# Shaping a minibinder against a ribbon-helix-helix protein

The starting design was a 91-residue minibinder of helices and strands, with no reliably predicted way of sitting on its target, a ribbon-helix-helix domain-containing protein from Alphaproteobacteria.

Starting binder: SPYMKEVKVKNLSSEEAVNRVVDAMVELLRERGREVSEKDIEKLKREVREKFKEIEEEGSERGELAIEDLGVALTLYKDKEGVRLFIVLLR

Target: MGVAELIKRSVTLRGHRTSVALEAAFWAALDEWAVRRGVPVAQLILDADLKRGSQGLASTLRVELLAAARRGELSPHKP

Predicted starting complex, target first:
């Protein structure tokens, strides 16, 4: 289990290029959340980028995913 | 989803791949009643082409591109067999 291992995705938002690094479990959760909300992953990342203020994008996404899980928006039975 | 198209290409190095993705973007935008000008199409081509270049140069296996002012996004999955590209409308 690669708990410390980060997987990078190349992301371009509003003309700005960046790389988002998340653990595999968080990428899987983000993909699931996108499906459940009926929106593209890019939309969720954009929303996080717009709301993060001075917080890092990866950190914001992890916090958002934790909140989504607590609200039952991520299935514990299957991704 | 009625607001998603999938494009499969063998690699990201050809203008044909760029054109296929942009054609799908234009089709989705027009299906939603959006006007898509020649300038918009040229912007889409530039954005997609540059993203493909970036993916190839970085060796990334996955990319996300949001073209916010035109309301369209691209999610890209690259593996050993080719590239799957999902074109979706932004909300």
């Amino acid at each position: 289990m690669g708990v410390a291992e980060l997987i990078k995705r190349s992301v371009t938002l509003r003309g700005h290029r960046t790389s988002v690094a998340l653990e595999a479990a968080f990428w899987a959760a983000l993909d699931e959340w996108a499906v459940r909300r009926g929106v593209p992953v890019a939309q969720l990342i954009l929303d996080a980028d717009l709301k993060r203020g001075s917080q890092g994008l990866a950190s914001t996404l992890r916090v958002e995913l934790l909140a989504a899980a607590r609200r039952g928006e991520l299935s514990p039975h299957k991704p | 989803s009625p607001y998603m198209k999938e494009v499969k290409v063998k690699n990201l190095s050809s203008e044909e791949a760029v054109n296929r993705v942009v054609d799908a973007m234009v089709e989705l935008l027009r299906e939603r009643g959006r006007e898509v000008s020649e300038k918009d199409i040229e912007k889409l081509k530039r954005e997609v082409r540059e993203k493909f270049k970036e993916i190839e140069e970085e060796g990334s296996e996955r990319g996300e591109l949001a073209i916010e002012d035109l309301g369209v996004a691209l999610t890209l999955y690259k593996d050993k067999e080719g590239v799957r590209l999902f074109i979706v409308l932004l909300r």

All structures and binding effects described here were predicted by computer, not measured in a laboratory. Each variant was made from, and compared with, the parent sequence, meaning the best design up to that point.

## The second strand and its surroundings

With Glu64Arg in place, the binder was predicted to underperform the parent sequence. The swap reversed a charge on the binder's second strand, but neither version docked reliably enough for contacts to explain the loss.

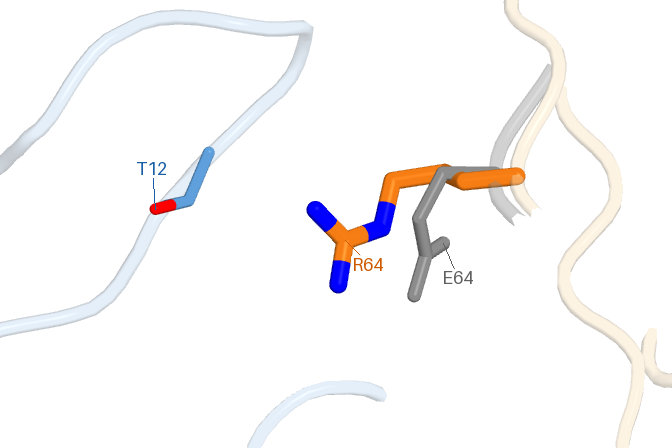
Glu64Arg near target Thr12, with the parent laid onto the variant's pose, the old side chain gray, the new one orange and the target blue. Only one of the repeated predictions is pictured each time, with dashes for its possible hydrogen bonds; some don't hold up in repeat predictions, and the text doesn't count them.

The binder with Glu64Asn was a weaker predicted hit than the parent sequence. A shorter, neutral amide at the same strand position also left the placement uncertain.

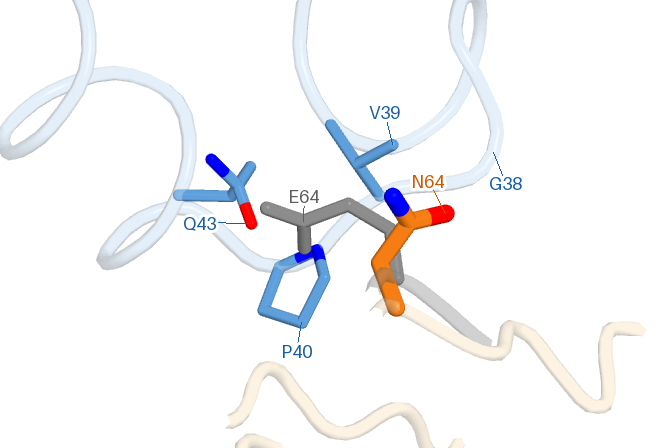
Glu64Asn near target Val39, Pro40 and Gln43, with the parent overlaid.

Predicted affinity for the Lys51Arg + Glu64Lys variant went down. It kept a positive charge on the binder's second helix and introduced one on the second strand, without settling on the target.

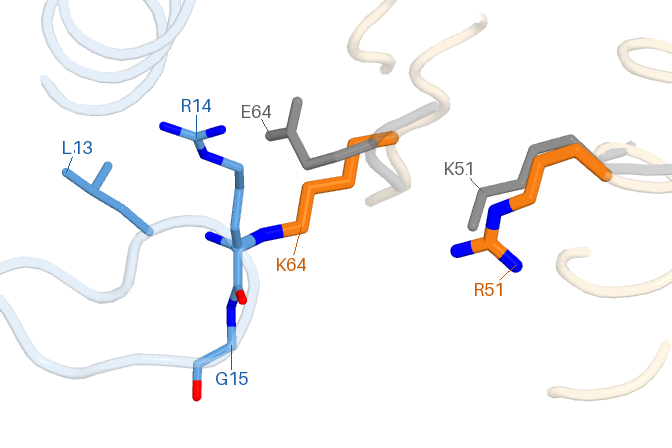
Lys51Arg + Glu64Lys near target Leu13, Arg14 and Gly15, with the parent overlaid.

Once Arg62Lys + Glu68Ser was made, the modelled interaction stayed about the same. Exchanging basic residues on the second strand and removing a loop charge left the docking unresolved, and the parent sequence was retained.

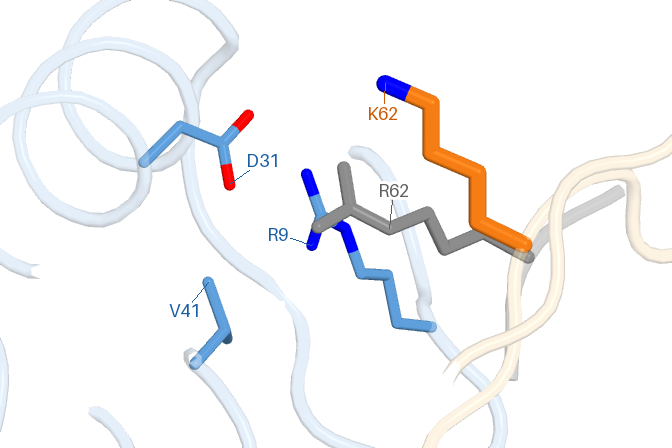
Arg62Lys with target Arg9, Asp31 and Val41.

The binder with Glu64Ala + Glu68Asp was computed to underperform the parent sequence. The strand side chain shrank to a methyl group and the loop acid shortened, but no dependable binding mode emerged.

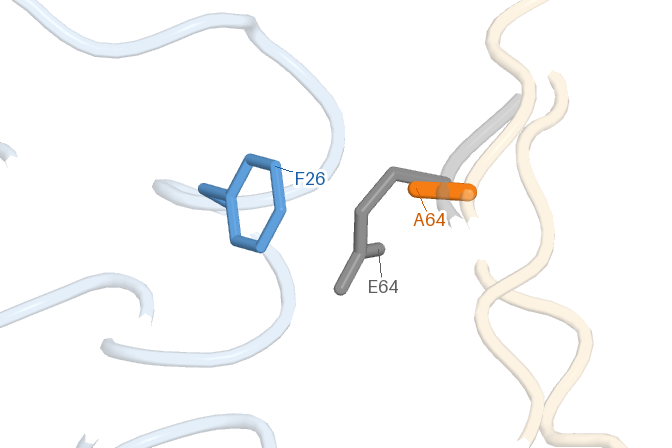
Glu64Ala near target Phe26, with the parent overlaid.

Glu64Ile + Arg91Pro brought predicted binding down. Isoleucine generally suits strands, but here it came with a proline at the binder's C terminus, and the uncertain complex explained neither swap.

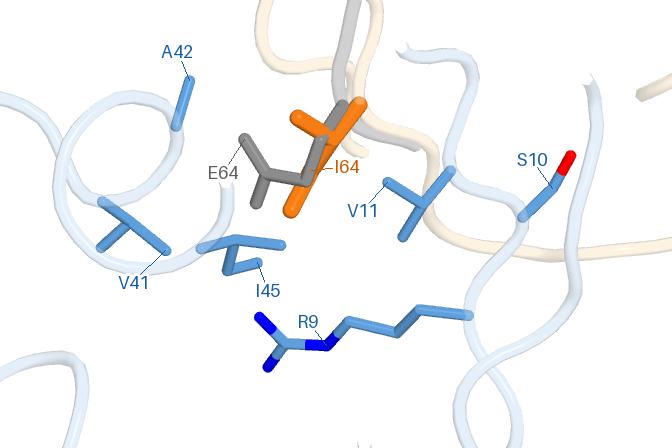
Glu64Ile with target Arg9, Val11, Val41 and Ile45.

With Glu54Lys in place, the binder fell short of the parent sequence in the prediction. This charge reversal on the second helix yielded no trustworthy contacts to interpret.

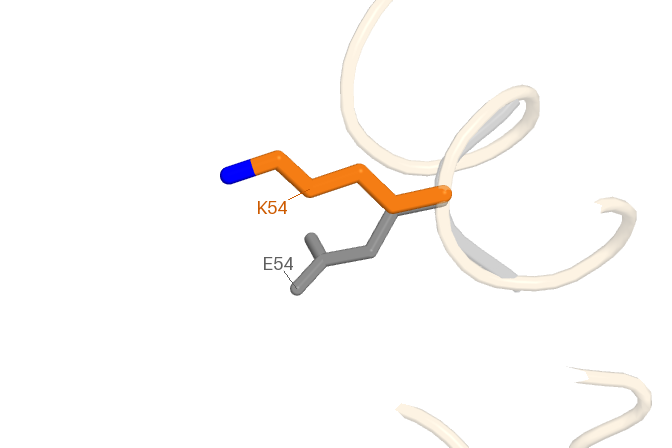
Glu54Lys, with the parent overlaid and no target residue close enough to draw.

The binder with Glu68Trp was a weaker computed hit. A large aromatic ring replaced the loop acid, offering more surface to bury, yet the binder's position remained in doubt.

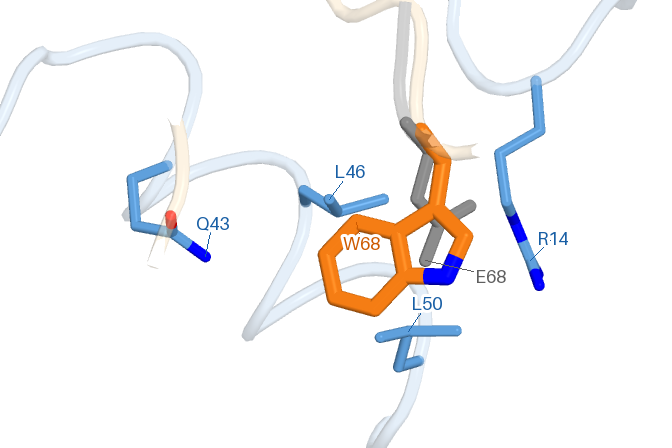
Glu68Trp with target Arg14, Gln43, Leu46 and Leu50.

Predicted affinity for the Gly63Thr + Leu90Gln variant fell. The second strand gained a branched side chain and the terminal loop became more polar, again without a well-defined complex.

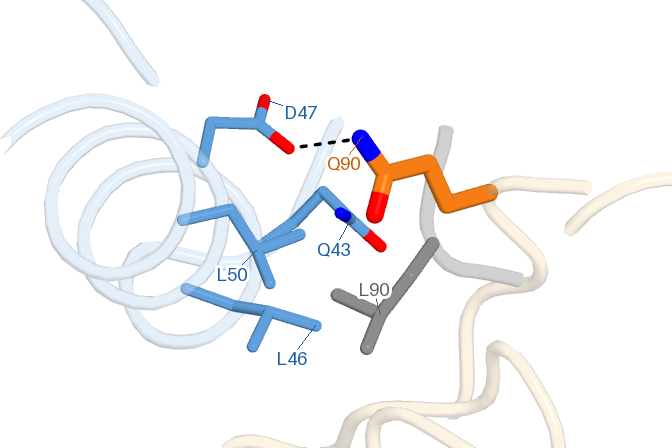
Leu90Gln near target Gln43, Leu46 and Asp47, with the parent overlaid.

Once Glu54Thr + Arg91Pro was made, the modelled interaction was undermined. The swaps removed charges from the second helix and the C terminus, but the docking was too uncertain to suggest a cause. The starting design remained the parent sequence.

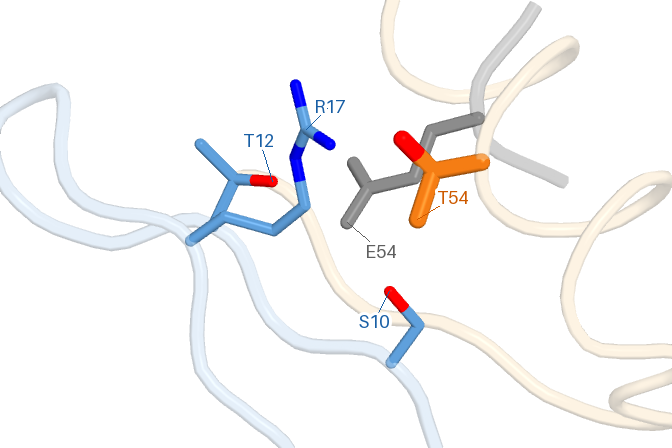
Glu54Thr with target Ser10, Thr12 and Arg17.

## The loops and adjoining strands

The binder with Ser60Phe + Arg91Lys was predicted to outbind the parent sequence by a wide margin, and both swaps were carried forward. The complex now had a defined arrangement. Phe60, in the loop before the binder's second strand, lay against target Lys8, Arg9, Ser10 and Ser19. The binder's terminal Lys91 touched target Gln43 and hydrogen-bonded to it through the backbone, despite the like charge of target Arg37 nearby.

The second strand paired with the target, backbone to backbone, at target Ser10 and Thr12. The phenyl ring may have steadied this pairing by covering surface that serine could not, although the two swaps were not tested separately.

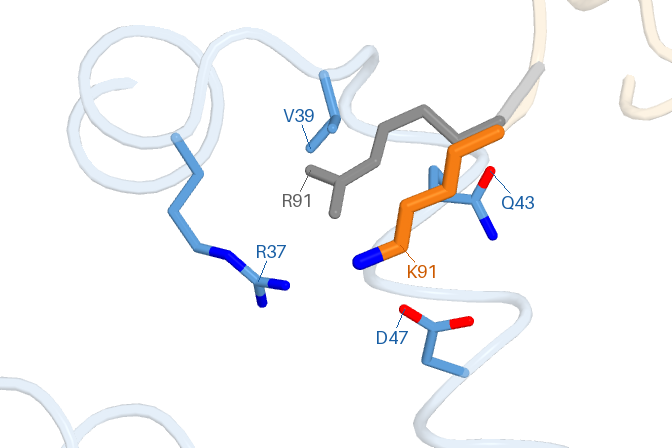
Arg91Lys with target Arg37, Val39, Gln43 and Asp47.

Glu54Asp + Arg62Glu lowered predicted binding relative to the new parent sequence. On the binder's strand, Arg62 had formed a salt bridge with target Asp31 while lying near the positive target Arg9. Glu62 bridged to Arg9 instead and kept the backbone pairing. On the binder's helix, Asp54 lost the glutamate's hydrogen bond to target Ser10 but gained a salt bridge with target Arg17.

Binder Lys51 also gained a hydrogen bond to the backbone of target Ser10, and binder Glu64 met target Ile45. These seemingly favorable contacts did not explain the decline: new charge pairs were no guarantee of improvement.

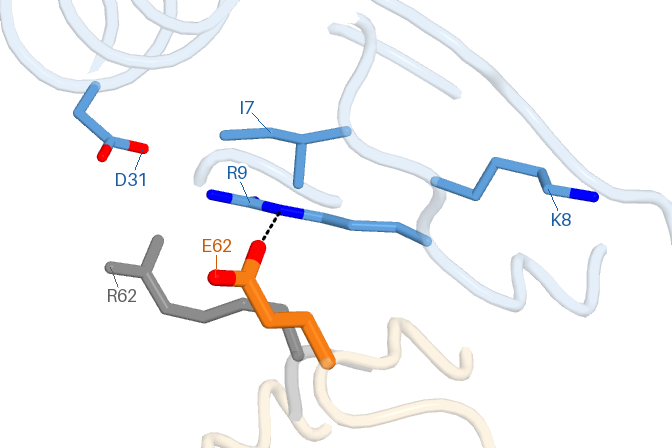
Arg62Glu with target Lys8, Arg9 and Asp31.

With Glu64Pro + Leu89Phe in place, the binder was predicted to fall far below the parent sequence, and its placement became unreliable. Binder Glu64 had formed a salt bridge with target Arg9, made backbone hydrogen bonds with Ser10 and Thr12, and rested against Val11, Val41 and Ala42. Leu89, on the binder's fourth strand, had only grazed target Pro40. Proline lacks a backbone amide hydrogen and plausibly disrupted the strand pairing, though the bulkier Phe89 may have contributed.

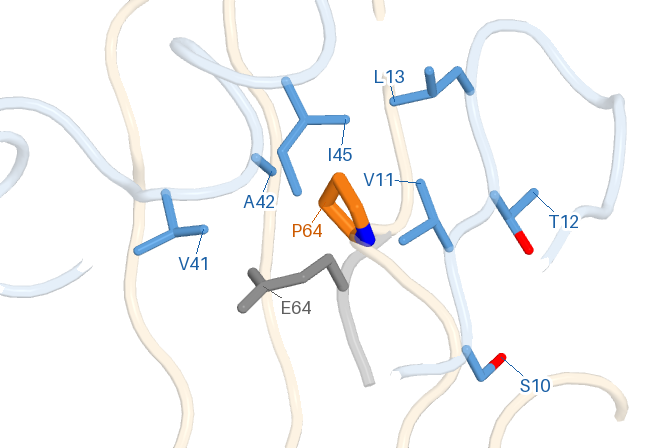
Glu64Pro laid onto the parent's pose, near target Ser10, Thr12, Val41 and Ala42.

The binder with Phe60Leu + Ala66Met was a far weaker predicted hit. In the binder's loop, Leu60 still touched target Lys8 and Ser10 but no longer reached Arg9 or Ser19. On its second strand, Met66 kept alanine's backbone pairing with target Thr12 and added contacts with Leu13, Ala42, Gln43 and Leu46. Meanwhile, binder Leu90 lost its packing against target Gln43, and binder Lys91 lost its hydrogen bond to that residue. Losing the ring, crowding the terminal loop with methionine, or both could have outweighed the added packing.

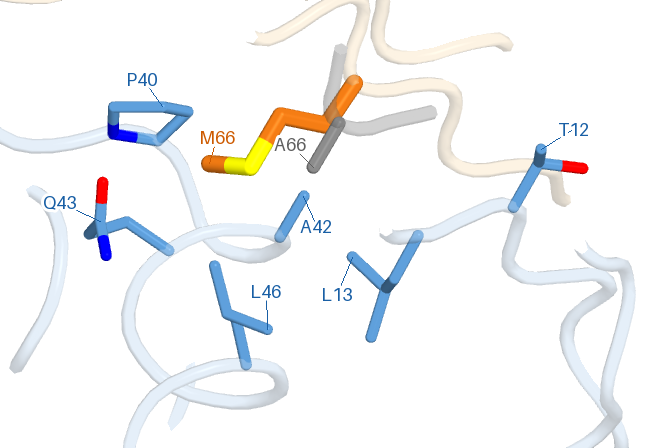
Ala66Met with target Thr12, Leu13, Ala42, Gln43 and Leu46.

## The second helix and the face of the sheet

Predicted affinity for the Glu54Ala variant went up, and it became the parent sequence. Alanine gave up the hydrogen bond to target Ser10 but stayed against target Arg17, while Lys51 on the same binder helix gained a hydrogen bond to the Ser10 backbone.

A small nonpolar side chain may simply have fitted this spot better, consistent with the earlier losses for variants carrying lysine, threonine or aspartate there. The Lys51 bond alone was an incomplete explanation, since it had also appeared with Glu54Asp + Arg62Glu.

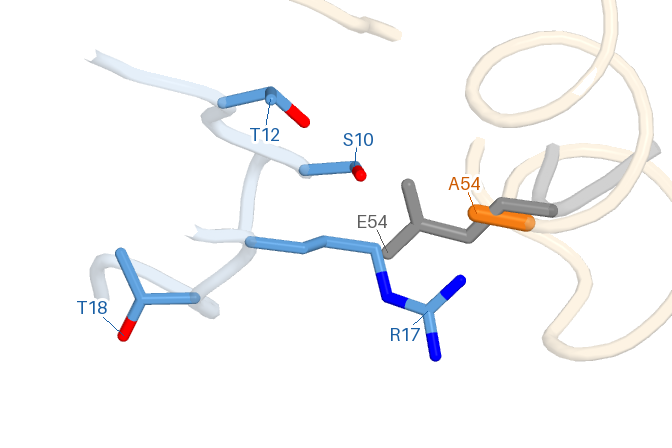
Glu54Ala with target Ser10, Thr12 and Arg17.

Once Glu64His + Thr75Asp was made, the modelled interaction was greatly strengthened, and both swaps joined the parent sequence. Binder His64 preserved the backbone pairing and replaced the salt bridge to target Arg9 with a hydrogen bond. It kept contact with target Val41 and Ala42, left Val11, and gained packing against Arg9 and Ile45.

On the binder's third strand, Thr75 had made no consistent contact. Asp75 lay against target Pro40 and Val41 and hydrogen-bonded to the backbone of Val41 and Ala42. These two residues begin a target helix, where exposed amide groups typically welcome a carboxylate. Both swaps therefore had plausible benefits, but their shares of the gain were unknown.

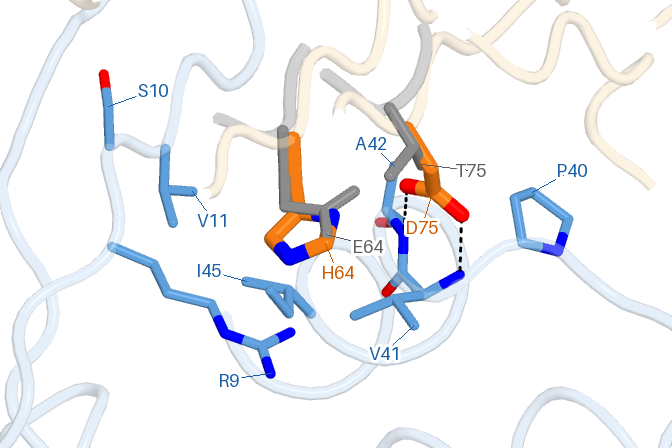
Glu64His + Thr75Asp with target Arg9, Pro40, Val41, Ala42 and Ile45.

The binder with Lys51Phe + Glu58Asp roughly matched the parent sequence in predicted binding and was not adopted. Both swaps lay on the second helix. Binder Lys51 had hydrogen-bonded to target Ser10 and Thr12, which Phe51 merely brushed. Binder Asp58 kept the glutamate's salt bridge with target Arg17, and binder Glu57 formed another. That added pairing may have offset the lost hydrogen bonds, or those bonds may have mattered little.

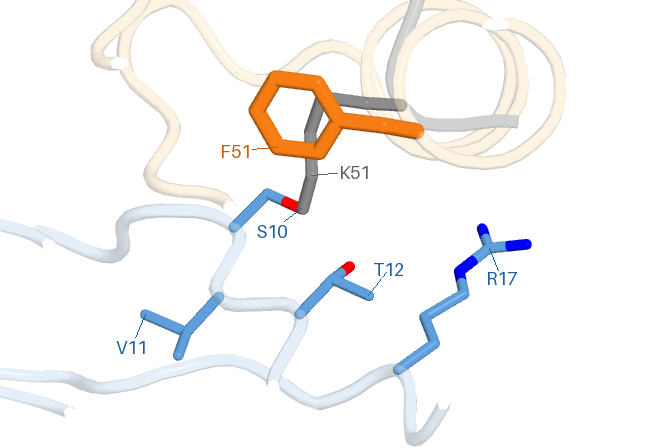
Lys51Phe with target Ser10, Val11, Thr12 and Arg17.

His64Gln on the binder reduced predicted binding. Glutamine retained the strand pairing and the packing against target Val41, Ala42 and Ile45, but lost both the hydrogen bond and the packing with target Arg9. This single swap suggested that histidine mattered in its own right, probably because its flat, polar ring could engage the arginine while resting against the target helix.

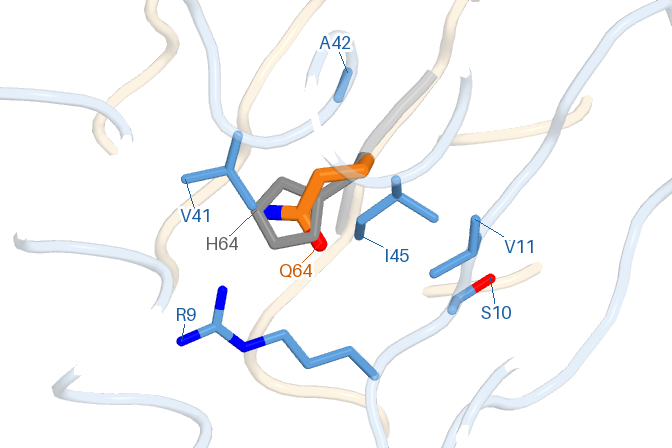
His64Gln with target Arg9, Val41, Ala42 and Ile45.

With Glu58Tyr + Leu90Thr in place, the binder was computed to underperform the parent sequence severely and no longer docked reliably. Tyrosine removed the charge with which the binder's helix residue Glu58 had paired with target Arg17. Threonine shortened the terminal-loop side chain that had rested on target Gln43. Either loss, or both, could have unsettled the complex.

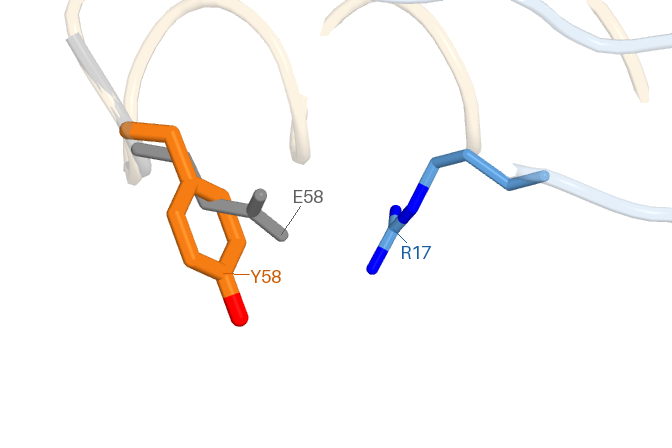
Glu58Tyr laid onto the parent's pose, near target Arg17.

## The assembled interface

The best design overall carried Glu54Ala + Ser60Phe + Glu64His + Thr75Asp + Arg91Lys. It was predicted to bind far better than the starting design, with a confidently modelled interface.

Final binder: SPYMKEVKVKNLSSEEAVNRVVDAMVELLRERGREVSEKDIEKLKREVREKFKAIEEEGFERGHLAIEDLGVALDLYKDKEGVRLFIVLLK

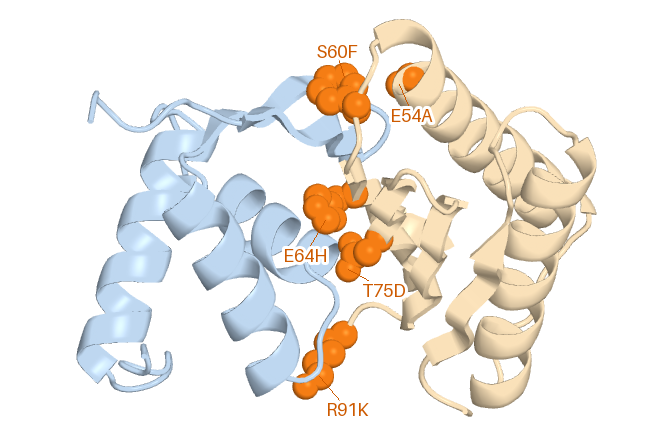
The whole final complex, with the target pale blue, the binder pale orange and side chains that differ from the start as orange spheres.

The predictions favored a binder whose strand residues 62, 64 and 66 paired with the backbone of target Ser10 and Thr12. Histidine was preferred to glutamine at binder position 64, where it reached both target Arg9 and the target helix. The large gains came from pairs of swaps that included an aromatic Phe60 over the target's strands and a short, acidic Asp75 at the start of its helix.

Around this core, the favored binder had a small Ala54 and an acidic Glu58 facing target Arg17, with Leu90 and Lys91 against target Gln43. Binder Ala73 and Val88 added nonpolar packing against target Pro40, although neither was varied.

The predictions argued against proline in the pairing strand, a smaller residue at binder position 60 combined with bulk at 66, and giving up the acid at 58 together with the leucine at 90. These warnings came from paired swaps, so they applied most firmly to the combinations tried. Extra salt bridges or packing did not reliably raise predicted binding when established contacts were lost in exchange.